Designing an antibody against a PadR family transcriptional regulator

This site on a PadR family transcriptional regulator from Faecalibaculum rodentium posed a mixed chemical problem. Its helices displayed aromatic and small nonpolar side chains, while a neighbouring loop carried glycines and charged residues. Covering nonpolar surface is generally favourable, but burying a charge or a backbone amide strips away water that a binder must replace.

The target sequence was: MYENDLPLTESMFYILLALHEPRHGYAITQAVEQMTCSRVKLGAGTLYGALKTMQKKGWIEPCGEAPGSRGKKEYRLTREGSEVFEAETERMKEALKNAERVL

The starting antibody Fv was: VH: EVKLDETGGGLVQPGRPMKLSCVASGFDFVFAEMNWVRQSPEKGLEWVAQIFLNDDEIETYYSDSVKGRFTISRDDSKSSVYLQMNNLRAEDMGIYYCTSTQLNDQYWGQGTLVTVSA VL: DVVMTQTPLSLPVSLGDQASISCRSSQSLDQPNGKAQLHWYLQKPGQSPKLLIYKVSDRASGVPDRFSGSGSGTDFTLKISRVEAEDLGVYFCSQQTKESTTFGGGTKLEIK

A model of the two together, with the target as the first chain:
């Protein structure tokens, strides 16, 4: 179903993971930084470039404004976004299973 | 450690301009919500202006008391925020603080004094 | 504009007392999707304000648990369960809506 979209970039993978809860841009970067122990740090250009691409692909959508902000846009996964994330996760499981033959 | 260092205050005559600067360090400046807040004995704390990045676009907001006279701006390469104040009035005098909000954290500088006197 | 009214203006205490400071807004600060943007600050003599409590009840980093915030709608309260000397100074509340940010007039916490 999503074979032409895989593999995801590392940035896209972690952005989709972080968007399993609705988040605005900075909150996405902080969630990604926290879950990767500061290995993945998203700059504004990389972040908003990826968000624009994934929105065009229909994987994420705007879902209102952050509570108490002056209109910071929040994003959430669509059904398609969840499905592509799952497909990438399955691709990575297969790769790991094959790598274990030599570990 | 977060640091905010305001400069540019001083004595100015009514009707004249003044520009304040704030140099920031110790946090991700591009994503921070930056503000100017002033404090005077007569009016206490008053928010003046805000600038922040929203979805790849810089947004600015002003209190009604300064709208049309003051301009907030920033320079990401210098991690600096500025306040251009035109047509200063006596009611604009006070200590001007630069503040930074990042998610749930908020930091204030030491302030710079603006005195408006004939 | 949302007007923030603090009471009392001055609160004399003895060390170890409980203290309670009120902040009222001219209109409801309730939000459908989260806590109100109602914050509390302490300004010690000769210093700039520092954040104590954000979003009504959440303590800022490093703030001891003797500080607690509560409230909804138009009425908000900051409580200090046992006042210590380092707690003396002027307390401010603030609110942020989409249109404005405003501060209360301050409450001075001082020794009797």
């Amino acid at each position: 179903m999503y074979e032409n979209d895989l593999p995801l970039t590392e940035s896209m993978f972690y952005i989709l993971l972080a968007l399993h809860e609705p988040r605005h841009g900075y909150a996405i970067t902080q969630a990604v930084e926290q879950m990767t122990c500061s290995r993945v740090k998203l700059g504004a250009g990389t972040l908003y470039g990826a968000l624009k691409t994934m929105q065009k692909k229909g994987w994420i959508e705007p879902c209102g404004e952050a509570p108490g902000s002056r209109g910071k846009k929040e994003y959430r996964l669509t059904r398609e976004g969840s499905e592509v994330f799952e497909a990438e996760t399955e691709r990575m499981k297969e790769a790991l299973k094959n790598a274990e033959r030599v570990l | 450690e977060v640091k905010l260092d305001e400069t540019g205050g001083g004595l100015v005559q009514p009707g004249r301009p003044m520009k304040l600067s704030c140099v920031a360090s110790g946090f991700d400046f591009v994503f921070a919500e930056m503000n100017w807040v002033r404090q005077s004995p007569e009016k206490g704390l008053e928010w003046v202006a805000q600038i922040f990045l929203n979805d790849d676009e810089i947004e600015t907001y002003y209190s009604d008391s300064v709208k049309g006279r003051f301009t907030i701006s920033r320079d990401d390469s210098k991690s600096s925020v500025y306040l251009q104040m035109n047509n200063l009035r006596a009611e604009d005098m006070g200590i001007y603080y630069c503040t930074s909000t990042q998610l749930n954290d908020q930091y204030w500088g030491q302030g710079t004094l603006v005195t408006v006197s004939a | 504009d949302v007007v923030m009214t603090q009471t009392p203006l001055s609160l004399p205490v003895s060390l170890g007392d409980q203290a309670s400071i009120s902040c009222r807004s001219s209109q409801s600060l309730d939000q459908p999707n989260g806590k109100a943007q109602l914050h509390w600050y302490l300004q010690k003599p000769g210093q700039s304000p520092k954040l104590l409590i954000y979003k009504v009840s959440d303590r800022a980093s490093g703030v001891p648990d003797r500080f607690s915030g509560s409230g909804s709608g138009t009425d908000f309260t900051l409580k200090i369960s046992r006042v210590e000397a380092e707690d003396l100074g002027v307390y401010f509340c603030s609110q942020q809506t989409k249109e404005s940010t405003t501060f209360g007039g301050g409450t001075k916490l001082e020794i009797k």

Every statement about binding here is a prediction drawn from a modelled interface, with neither structures nor outcomes measured. Numbering runs sequentially along each chain, not by an antibody scheme. Binder residues are marked heavy or light, and all others belong to the target. Each trial was compared with the incumbent, the best design up to that point.

Trial 1 combined heavy p.Val30Thr, p.Phe31Ile and p.Leu103Thr. In CDR-H1, the valine had grazed Ala44, and the phenylalanine had rested on Tyr26, Thr29, Ala44, Leu47 and Tyr48. The CDR-H3 leucine had covered Tyr26, Ala27 and Gln30. The variant was expected to be a weaker binder. Heavy Ile31 missed Leu47 and Tyr48, and heavy Thr103 only brushed Gln30, suggesting that the smaller side chains covered the helices less well.

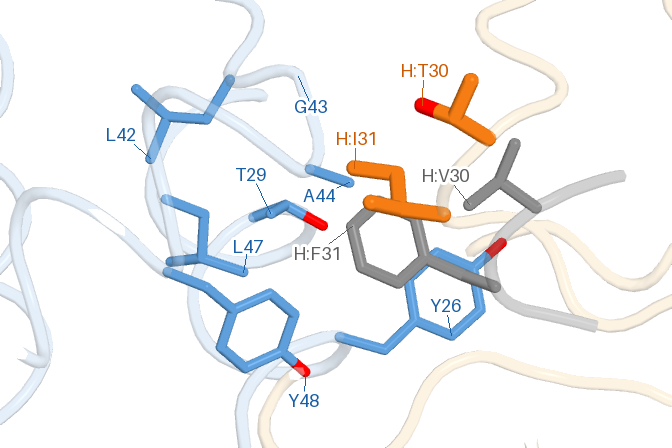
Heavy p.Phe31Ile and p.Val30Thr are shown near Tyr26, Ala44 and Tyr48, with old side chains gray, new ones orange and target residues blue. Only one of the repeated predictions is pictured each time, with dashes for its possible hydrogen bonds; the description keeps to bonds found in a majority of the models.

Trial 2 paired heavy p.Asn54Arg with light p.Thr101Ser. The CDR-H2 asparagine had lain against Lys72 and hydrogen-bonded to the backbone of Gly71 and Lys73, while the CDR-L3 threonine had bonded to Arg70. A weaker binder was predicted. The arginine bonded to the Arg70 backbone instead, the serine made no lasting contact, and heavy Asp55 lost its salt bridge to Lys73. A long cation probably suited this basic loop poorly, though either mutation could have contributed.

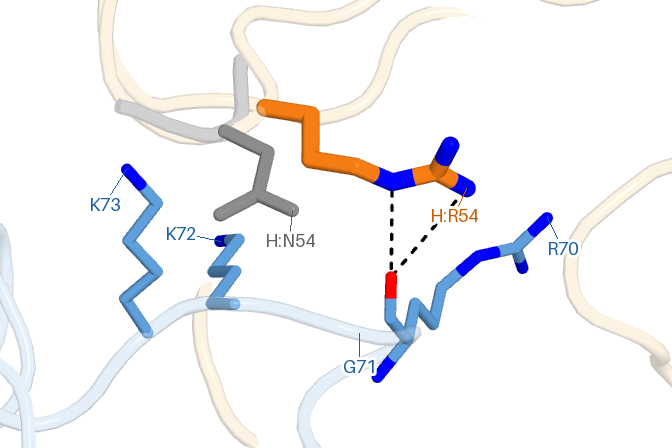
Heavy p.Asn54Arg is shown beside target Arg70 through Lys73.

Trial 3 introduced heavy p.Phe31Met, at the ring lying across the helices, and heavy p.Asp56Arg, at a CDR-H2 residue touching Tyr48. Expected binding was about the same. Methionine contacted Gly25, Tyr26, Ala44 and Tyr48, and arginine reached Tyr48 and Lys52. A flexible nonpolar chain may have stood in for the ring, but the incumbent stayed.

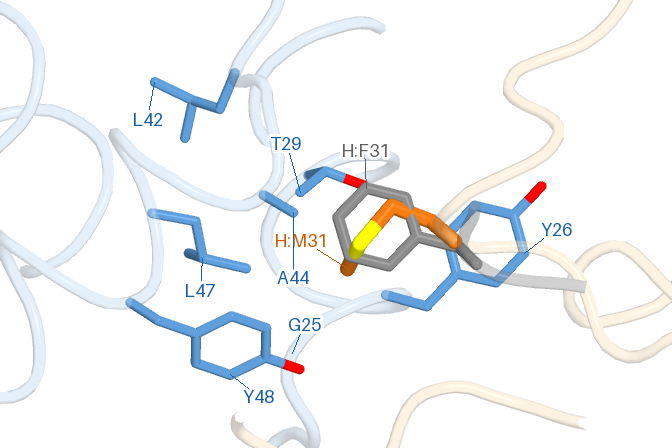
Heavy p.Phe31Met is shown among target Gly25, Tyr26, Ala44 and Tyr48.

Trial 4 made heavy p.Asn54Pro, heavy p.Glu59Gln and light p.Gln96Tyr. The asparagine had bonded to the target loop's backbone, the CDR-H2 glutamate had skimmed Arg70, and the CDR-L3 glutamine had touched Arg70 while bonding to the Gly68 backbone. This design was expected to be a far weaker binder. It could not be placed reliably, so no new contacts explained the result, although proline cannot supply asparagine's hydrogen bonds.

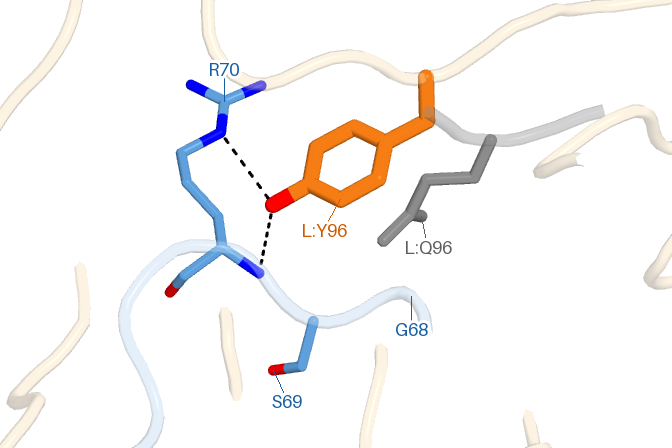
Light p.Gln96Tyr is shown with target Gly68, Ser69 and Arg70.

Trial 5 tested heavy p.Asp28Trp in CDR-H1 and heavy p.Leu53Ile in CDR-H2. The aspartate had only brushed Tyr26, and the leucine had grazed Ala44, Tyr48 and Lys72. The prediction was a much weaker binder. Its pose was uncertain, leaving the cause open, but sparse contact evidently did not guarantee freedom to mutate.

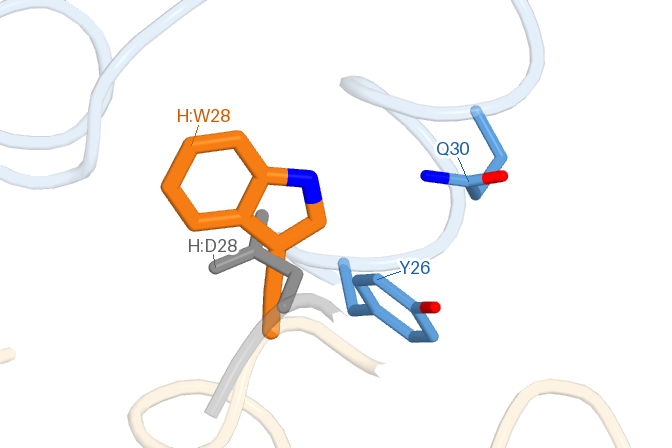
Heavy p.Asp28Trp is shown near target Tyr26 and Gln30.

Trial 6 brought together heavy p.Asn54Tyr, light p.Gly34Ile and light p.Gln96Leu. Both amides had bonded to the target's backbone, and the CDR-L1 glycine had just reached Pro67. The result was expected to be a weaker binder. Tyrosine lay along Gly71 to Lys73 and kept the Lys73 backbone bond, isoleucine met Pro67, and leucine scarcely reached Arg70. The added packing perhaps failed to repay the contacts given up.

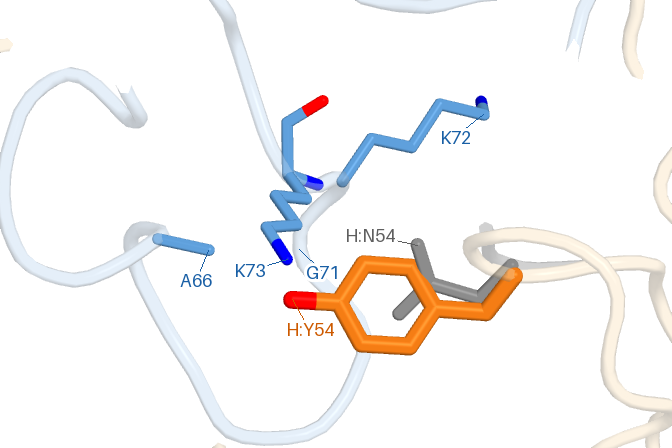
Heavy p.Asn54Tyr is shown with target Gly71, Lys72 and Lys73.

Trial 7 applied heavy p.Phe31Tyr and p.Asn54Asp to the ring on the helices and the amide on the Gly71 and Lys73 backbone. The variant was expected to be a comparable binder and was not retained. Tyrosine kept most of the packing and hydrogen-bonded to the backbone of Leu42, Gly43 and Ala44. Aspartate kept the Lys72 contact and the Lys73 bond. Both replacements preserved shape, which may explain the tolerance.

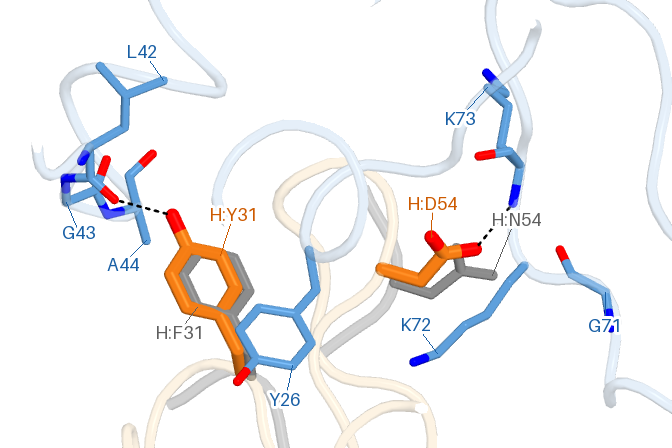
Heavy p.Phe31Tyr and p.Asn54Asp are shown with target Leu42 through Ala44 and Gly71 through Lys73.

Trial 8 joined heavy p.Gln102Phe, at a CDR-H3 residue resting on Tyr26, with light p.Gln96Ser, at the glutamine contacting Gly68 and Arg70. A far weaker binder was expected. No dependable pose emerged to show whether the added bulk or the shortened side chain mattered more.

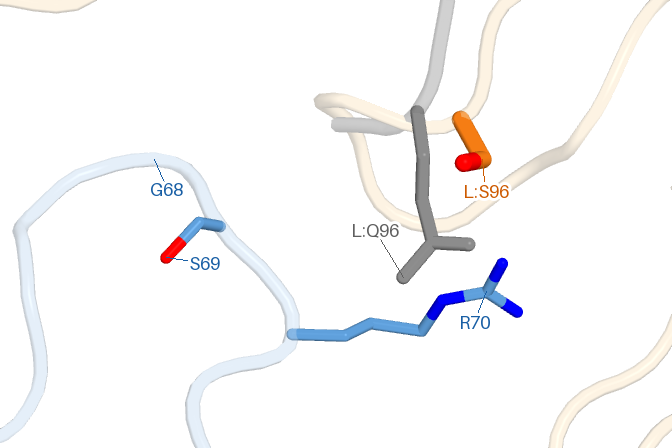
Light p.Gln96Ser is shown beside target Gly68, Ser69 and Arg70.

Trial 9 made heavy p.Phe31Ser and p.Asp55Pro. The ring had covered the helical patch, while the CDR-H2 aspartate had formed a salt bridge with Lys73 and a hydrogen bond with Tyr75. Predicted binding fell sharply. The model gave no trustworthy placement, but losing both a large nonpolar group and a complementary charge was a plausible cause.

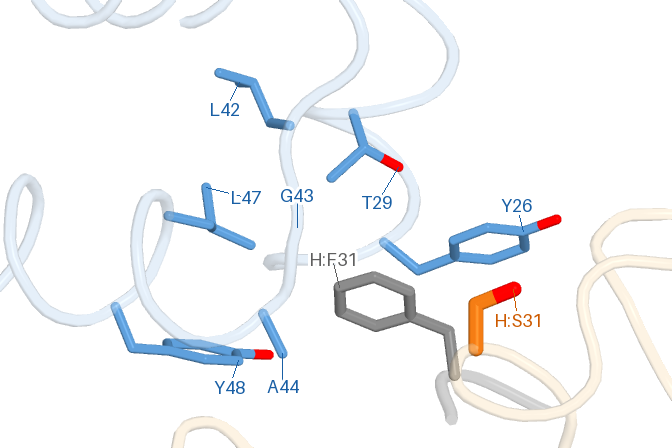
Heavy p.Phe31Ser, laid onto the earlier design's pose, is shown near target Tyr26, Ala44 and Leu47.

Trial 10 combined heavy p.Asp28Arg with light p.Gln37Ala and p.Gln96Leu. The aspartate had skimmed Tyr26, light Gln37 in CDR-L1 had touched Gly68, and light Gln96 had contacted Gly68 and Arg70. This variant was expected to be a far stronger binder and became the incumbent. Heavy Arg28 formed a salt bridge with target Glu33 and bonded to the Leu42 backbone, while heavy Val30 settled against Ala44. Light Ala37 still touched Gly68, and light Leu96 lay against Ser69 and Arg70. The new charge pair was an attractive explanation, especially as the leucine had also appeared in trial 6, but no mutation was tested alone.

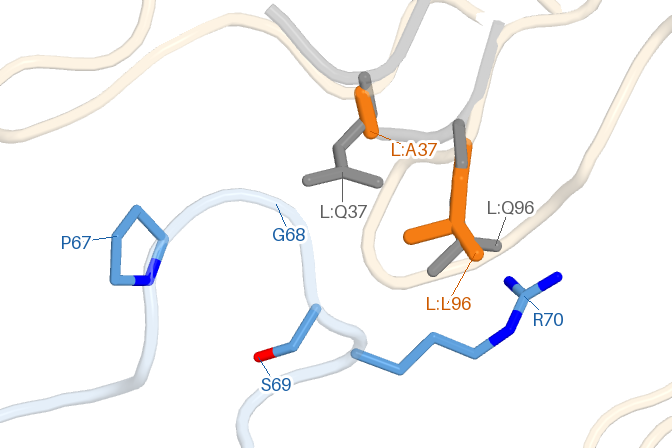
Light p.Gln96Leu and p.Gln37Ala are shown with target Pro67 through Arg70.

Trial 11 introduced heavy p.Phe31Glu and p.Asp55Ser. In the new incumbent, the ring had touched Tyr26, Thr29, Ala44 and Leu47, and the aspartate had held Lys73 and Tyr75. The expectation was a much weaker binder. Glutamate retained only Tyr26, while serine touched Tyr48 and bonded to Tyr75 but lost Lys73. Charge had probably been added where it was costly and removed where it was useful.

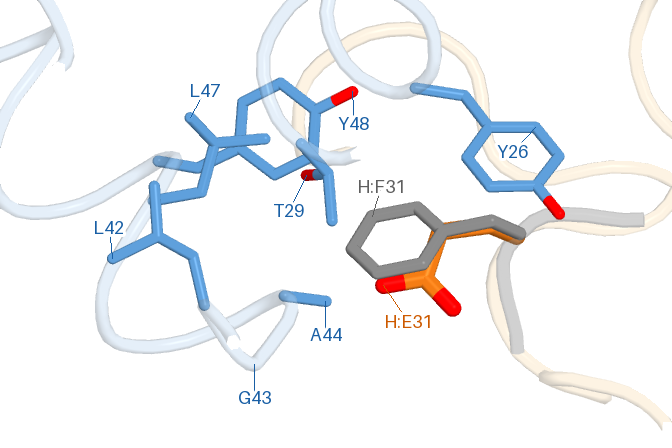
Heavy p.Phe31Glu is shown among target Tyr26, Thr29, Ala44 and Leu47.

Trial 12 made two CDR-H1 mutations, heavy p.Phe31Leu at the helical patch and heavy p.Glu33Asp at a residue packed and charge-paired with Lys72. The design was expected to be a far weaker binder. Leucine missed Leu47, aspartate kept the salt bridge without the packing, and light Thr97 lost its backbone bond to Arg70. Shorter reach may have mattered, though these modest changes did not fully explain so large a drop.

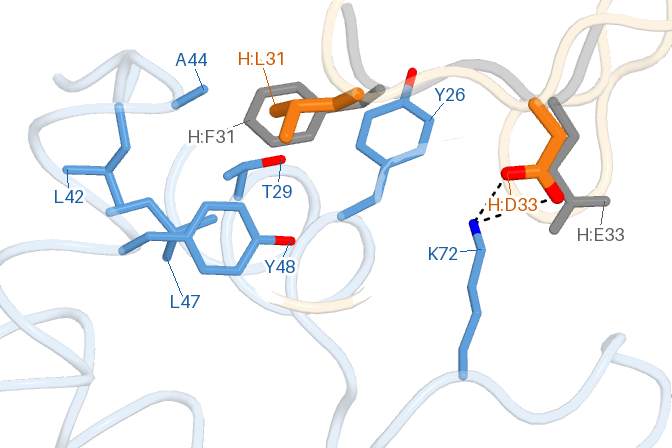
Heavy p.Phe31Leu and p.Glu33Asp are shown with target Tyr26, Leu47 and Lys72.

Trial 13 altered CDR-H2 with heavy p.Gln50Ser and p.Asn54Asp. The glutamine had leaned on and bonded to Arg70, and the asparagine had contacted Gly71 through Lys73. A stronger binder was predicted, and both mutations were carried forward. Serine kept the Arg70 bond, aspartate held Lys72 and the Lys73 backbone, and heavy Glu33 switched its salt bridge from Lys72 to Arg70. The smaller serine may have made room for that switch, while the extra acid could have complemented the basic loop.

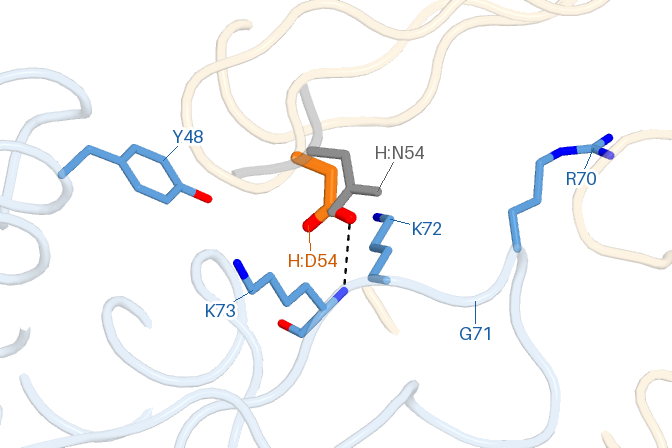
Heavy p.Asn54Asp is shown near target Tyr48 and Arg70 through Lys73.

Trial 14 combined the reversions heavy p.Ser50Gln and p.Asp54Asn, at residues bonding to Arg70 and Lys73, with light p.Lys35Pro, at a CDR-L1 lysine grazing Pro67 and Gly68. It was expected to yield a weaker binder. The earlier contacts returned, heavy Glu33 swung back to Lys72, and proline found no steady partner. This supported the reading of trial 13, although the proline might also have contributed.

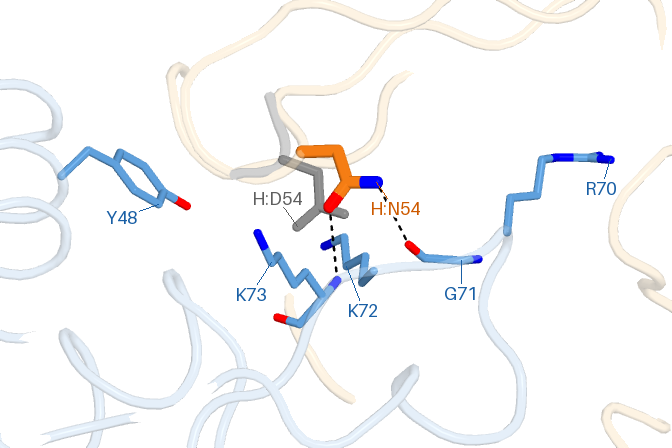
Heavy p.Asp54Asn is shown beside target Arg70 through Lys73.

Trial 15 tested heavy p.Phe52Tyr, heavy p.Asp55Lys and light p.Thr101Gln. The CDR-H2 phenylalanine had lain against Arg70 and Lys72, the aspartate had engaged Tyr48, Lys73 and Tyr75, and the threonine had bonded to Arg70. A much weaker binder was expected. Tyrosine kept only Arg70, lysine merely brushed Tyr48 and Tyr75, and glutamine hardly met Arg70. Light Lys98 also lost its salt bridge to Glu65. Repulsion between the new lysine and Lys73 was a likely contributor.

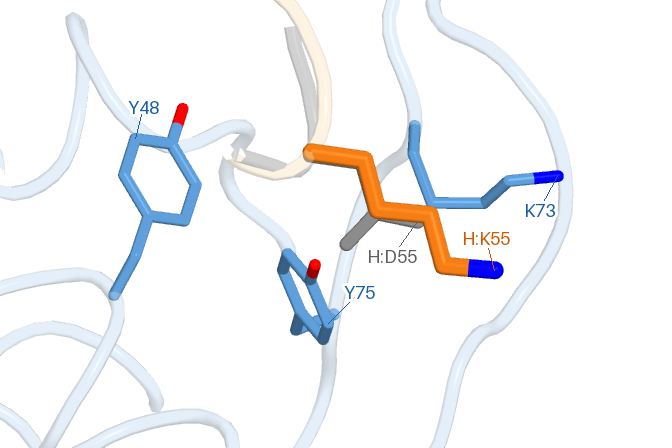
Heavy p.Asp55Lys is shown with target Tyr48, Lys73 and Tyr75.

Trial 16 paired heavy p.Glu33Val with light p.Lys98Asp. The glutamate had formed a salt bridge with Arg70, while the CDR-L3 lysine had touched Arg70 and paired with Glu65. Binding was predicted to be far weaker. Both new residues made only glancing contacts, and heavy Arg28 also lost its bridge to target Glu33. The broken charge pairs probably accounted for much of the decline.

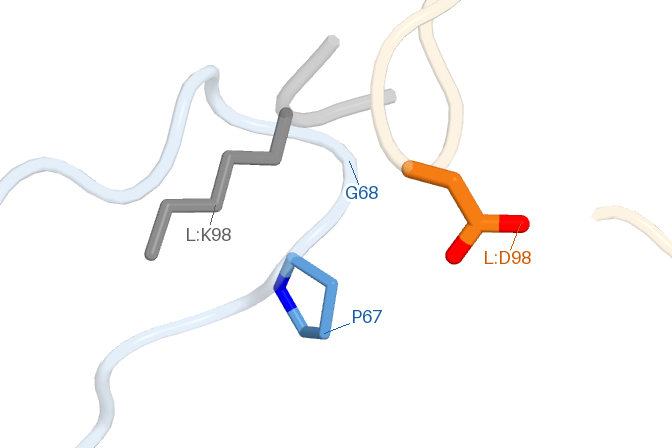
Light p.Lys98Asp is shown near target Pro67 and Gly68, with the old binder laid onto the new pose.

Trial 17 made heavy p.Ala32Val, heavy p.Thr101Asp and light p.Thr97Gln. The CDR-H1 alanine had grazed Tyr26, the CDR-H3 threonine had lacked a steady contact, and the CDR-L3 threonine had bonded to Arg70 through its own backbone. Expected to be a stronger binder, this variant became the incumbent. Valine pressed against Tyr26, aspartate brushed it, and glutamine preserved the backbone bond. Heavy Glu33 now bridged both Arg70 and Lys72, although heavy Gln102 no longer packed against Tyr26. The valine's fit and the added salt bridge may both have helped.

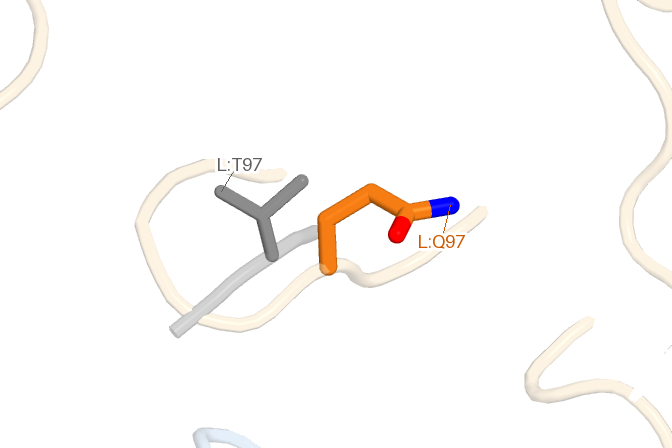
Light p.Thr97Gln is shown with no target residue near enough to draw.

Trial 18 introduced heavy p.Ser50Phe and p.Leu103Asp. The serine had touched and bonded to Arg70, and the leucine had covered Tyr26, Ala27 and Gln30. The variant was expected to be a far weaker binder. Phenylalanine touched Arg70 without a hydrogen bond. Aspartate bonded to His24 and paired with Lys72, which lost its bridge to heavy Glu33. The new polar contacts apparently did not repay the lost bonds and helix packing.

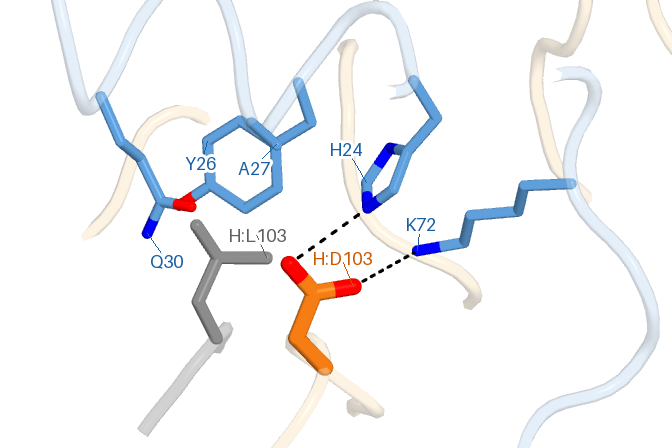
Heavy p.Leu103Asp is shown among target His24, Tyr26, Ala27, Gln30 and Lys72.

The best design was therefore that of trial 17, expected to be a far stronger binder than the start, with a confidently modelled interface. It carried heavy p.Asp28Arg, p.Ala32Val, p.Gln50Ser, p.Asn54Asp and p.Thr101Asp, together with light p.Gln37Ala, p.Gln96Leu and p.Thr97Gln.

Its sequence was: VH: EVKLDETGGGLVQPGRPMKLSCVASGFRFVFVEMNWVRQSPEKGLEWVASIFLDDDEIETYYSDSVKGRFTISRDDSKSSVYLQMNNLRAEDMGIYYCTSDQLNDQYWGQGTLVTVSA VL: DVVMTQTPLSLPVSLGDQASISCRSSQSLDQPNGKAALHWYLQKPGQSPKLLIYKVSDRASGVPDRFSGSGSGTDFTLKISRVEAEDLGVYFCSQLQKESTTFGGGTKLEIK

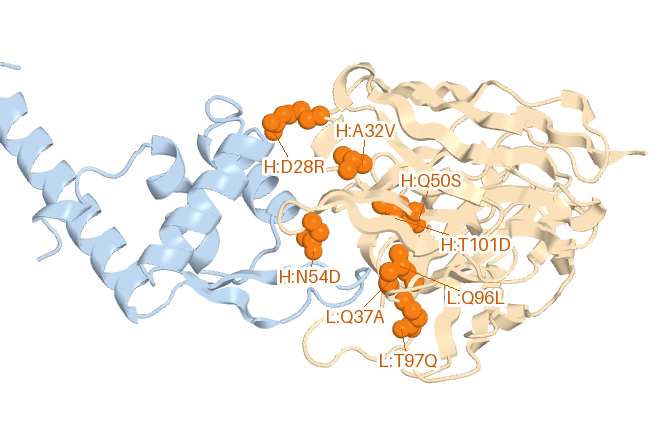
The whole final complex is shown with the target pale blue, the binder pale orange and side chains that differ from the start as orange spheres.

Because mutations always came in groups, preferences at single positions remained inferences. Over the helices around Tyr26, the predictions favoured nonpolar cover from heavy Phe31, Val32 and Leu103, with tyrosine or methionine apparently tolerated at heavy 31. Against Arg70, Lys72 and Lys73 they favoured acids, namely heavy Glu33, Asp54 and Asp55. Around Arg70 they also favoured small hydrogen-bonding side chains at heavy 50 and light 101, with packing from heavy Phe52 and light Leu96. Positive charge was favoured where the target offered an acid, with heavy Arg28 facing target Glu33 and light Lys98 facing Glu65. The predictions argued against small, branched aliphatic or acidic residues at heavy 31, polar ones at heavy 103, bulk at heavy 50 or 54, proline at heavy 54 or 55, and removing the charges that formed these salt bridges.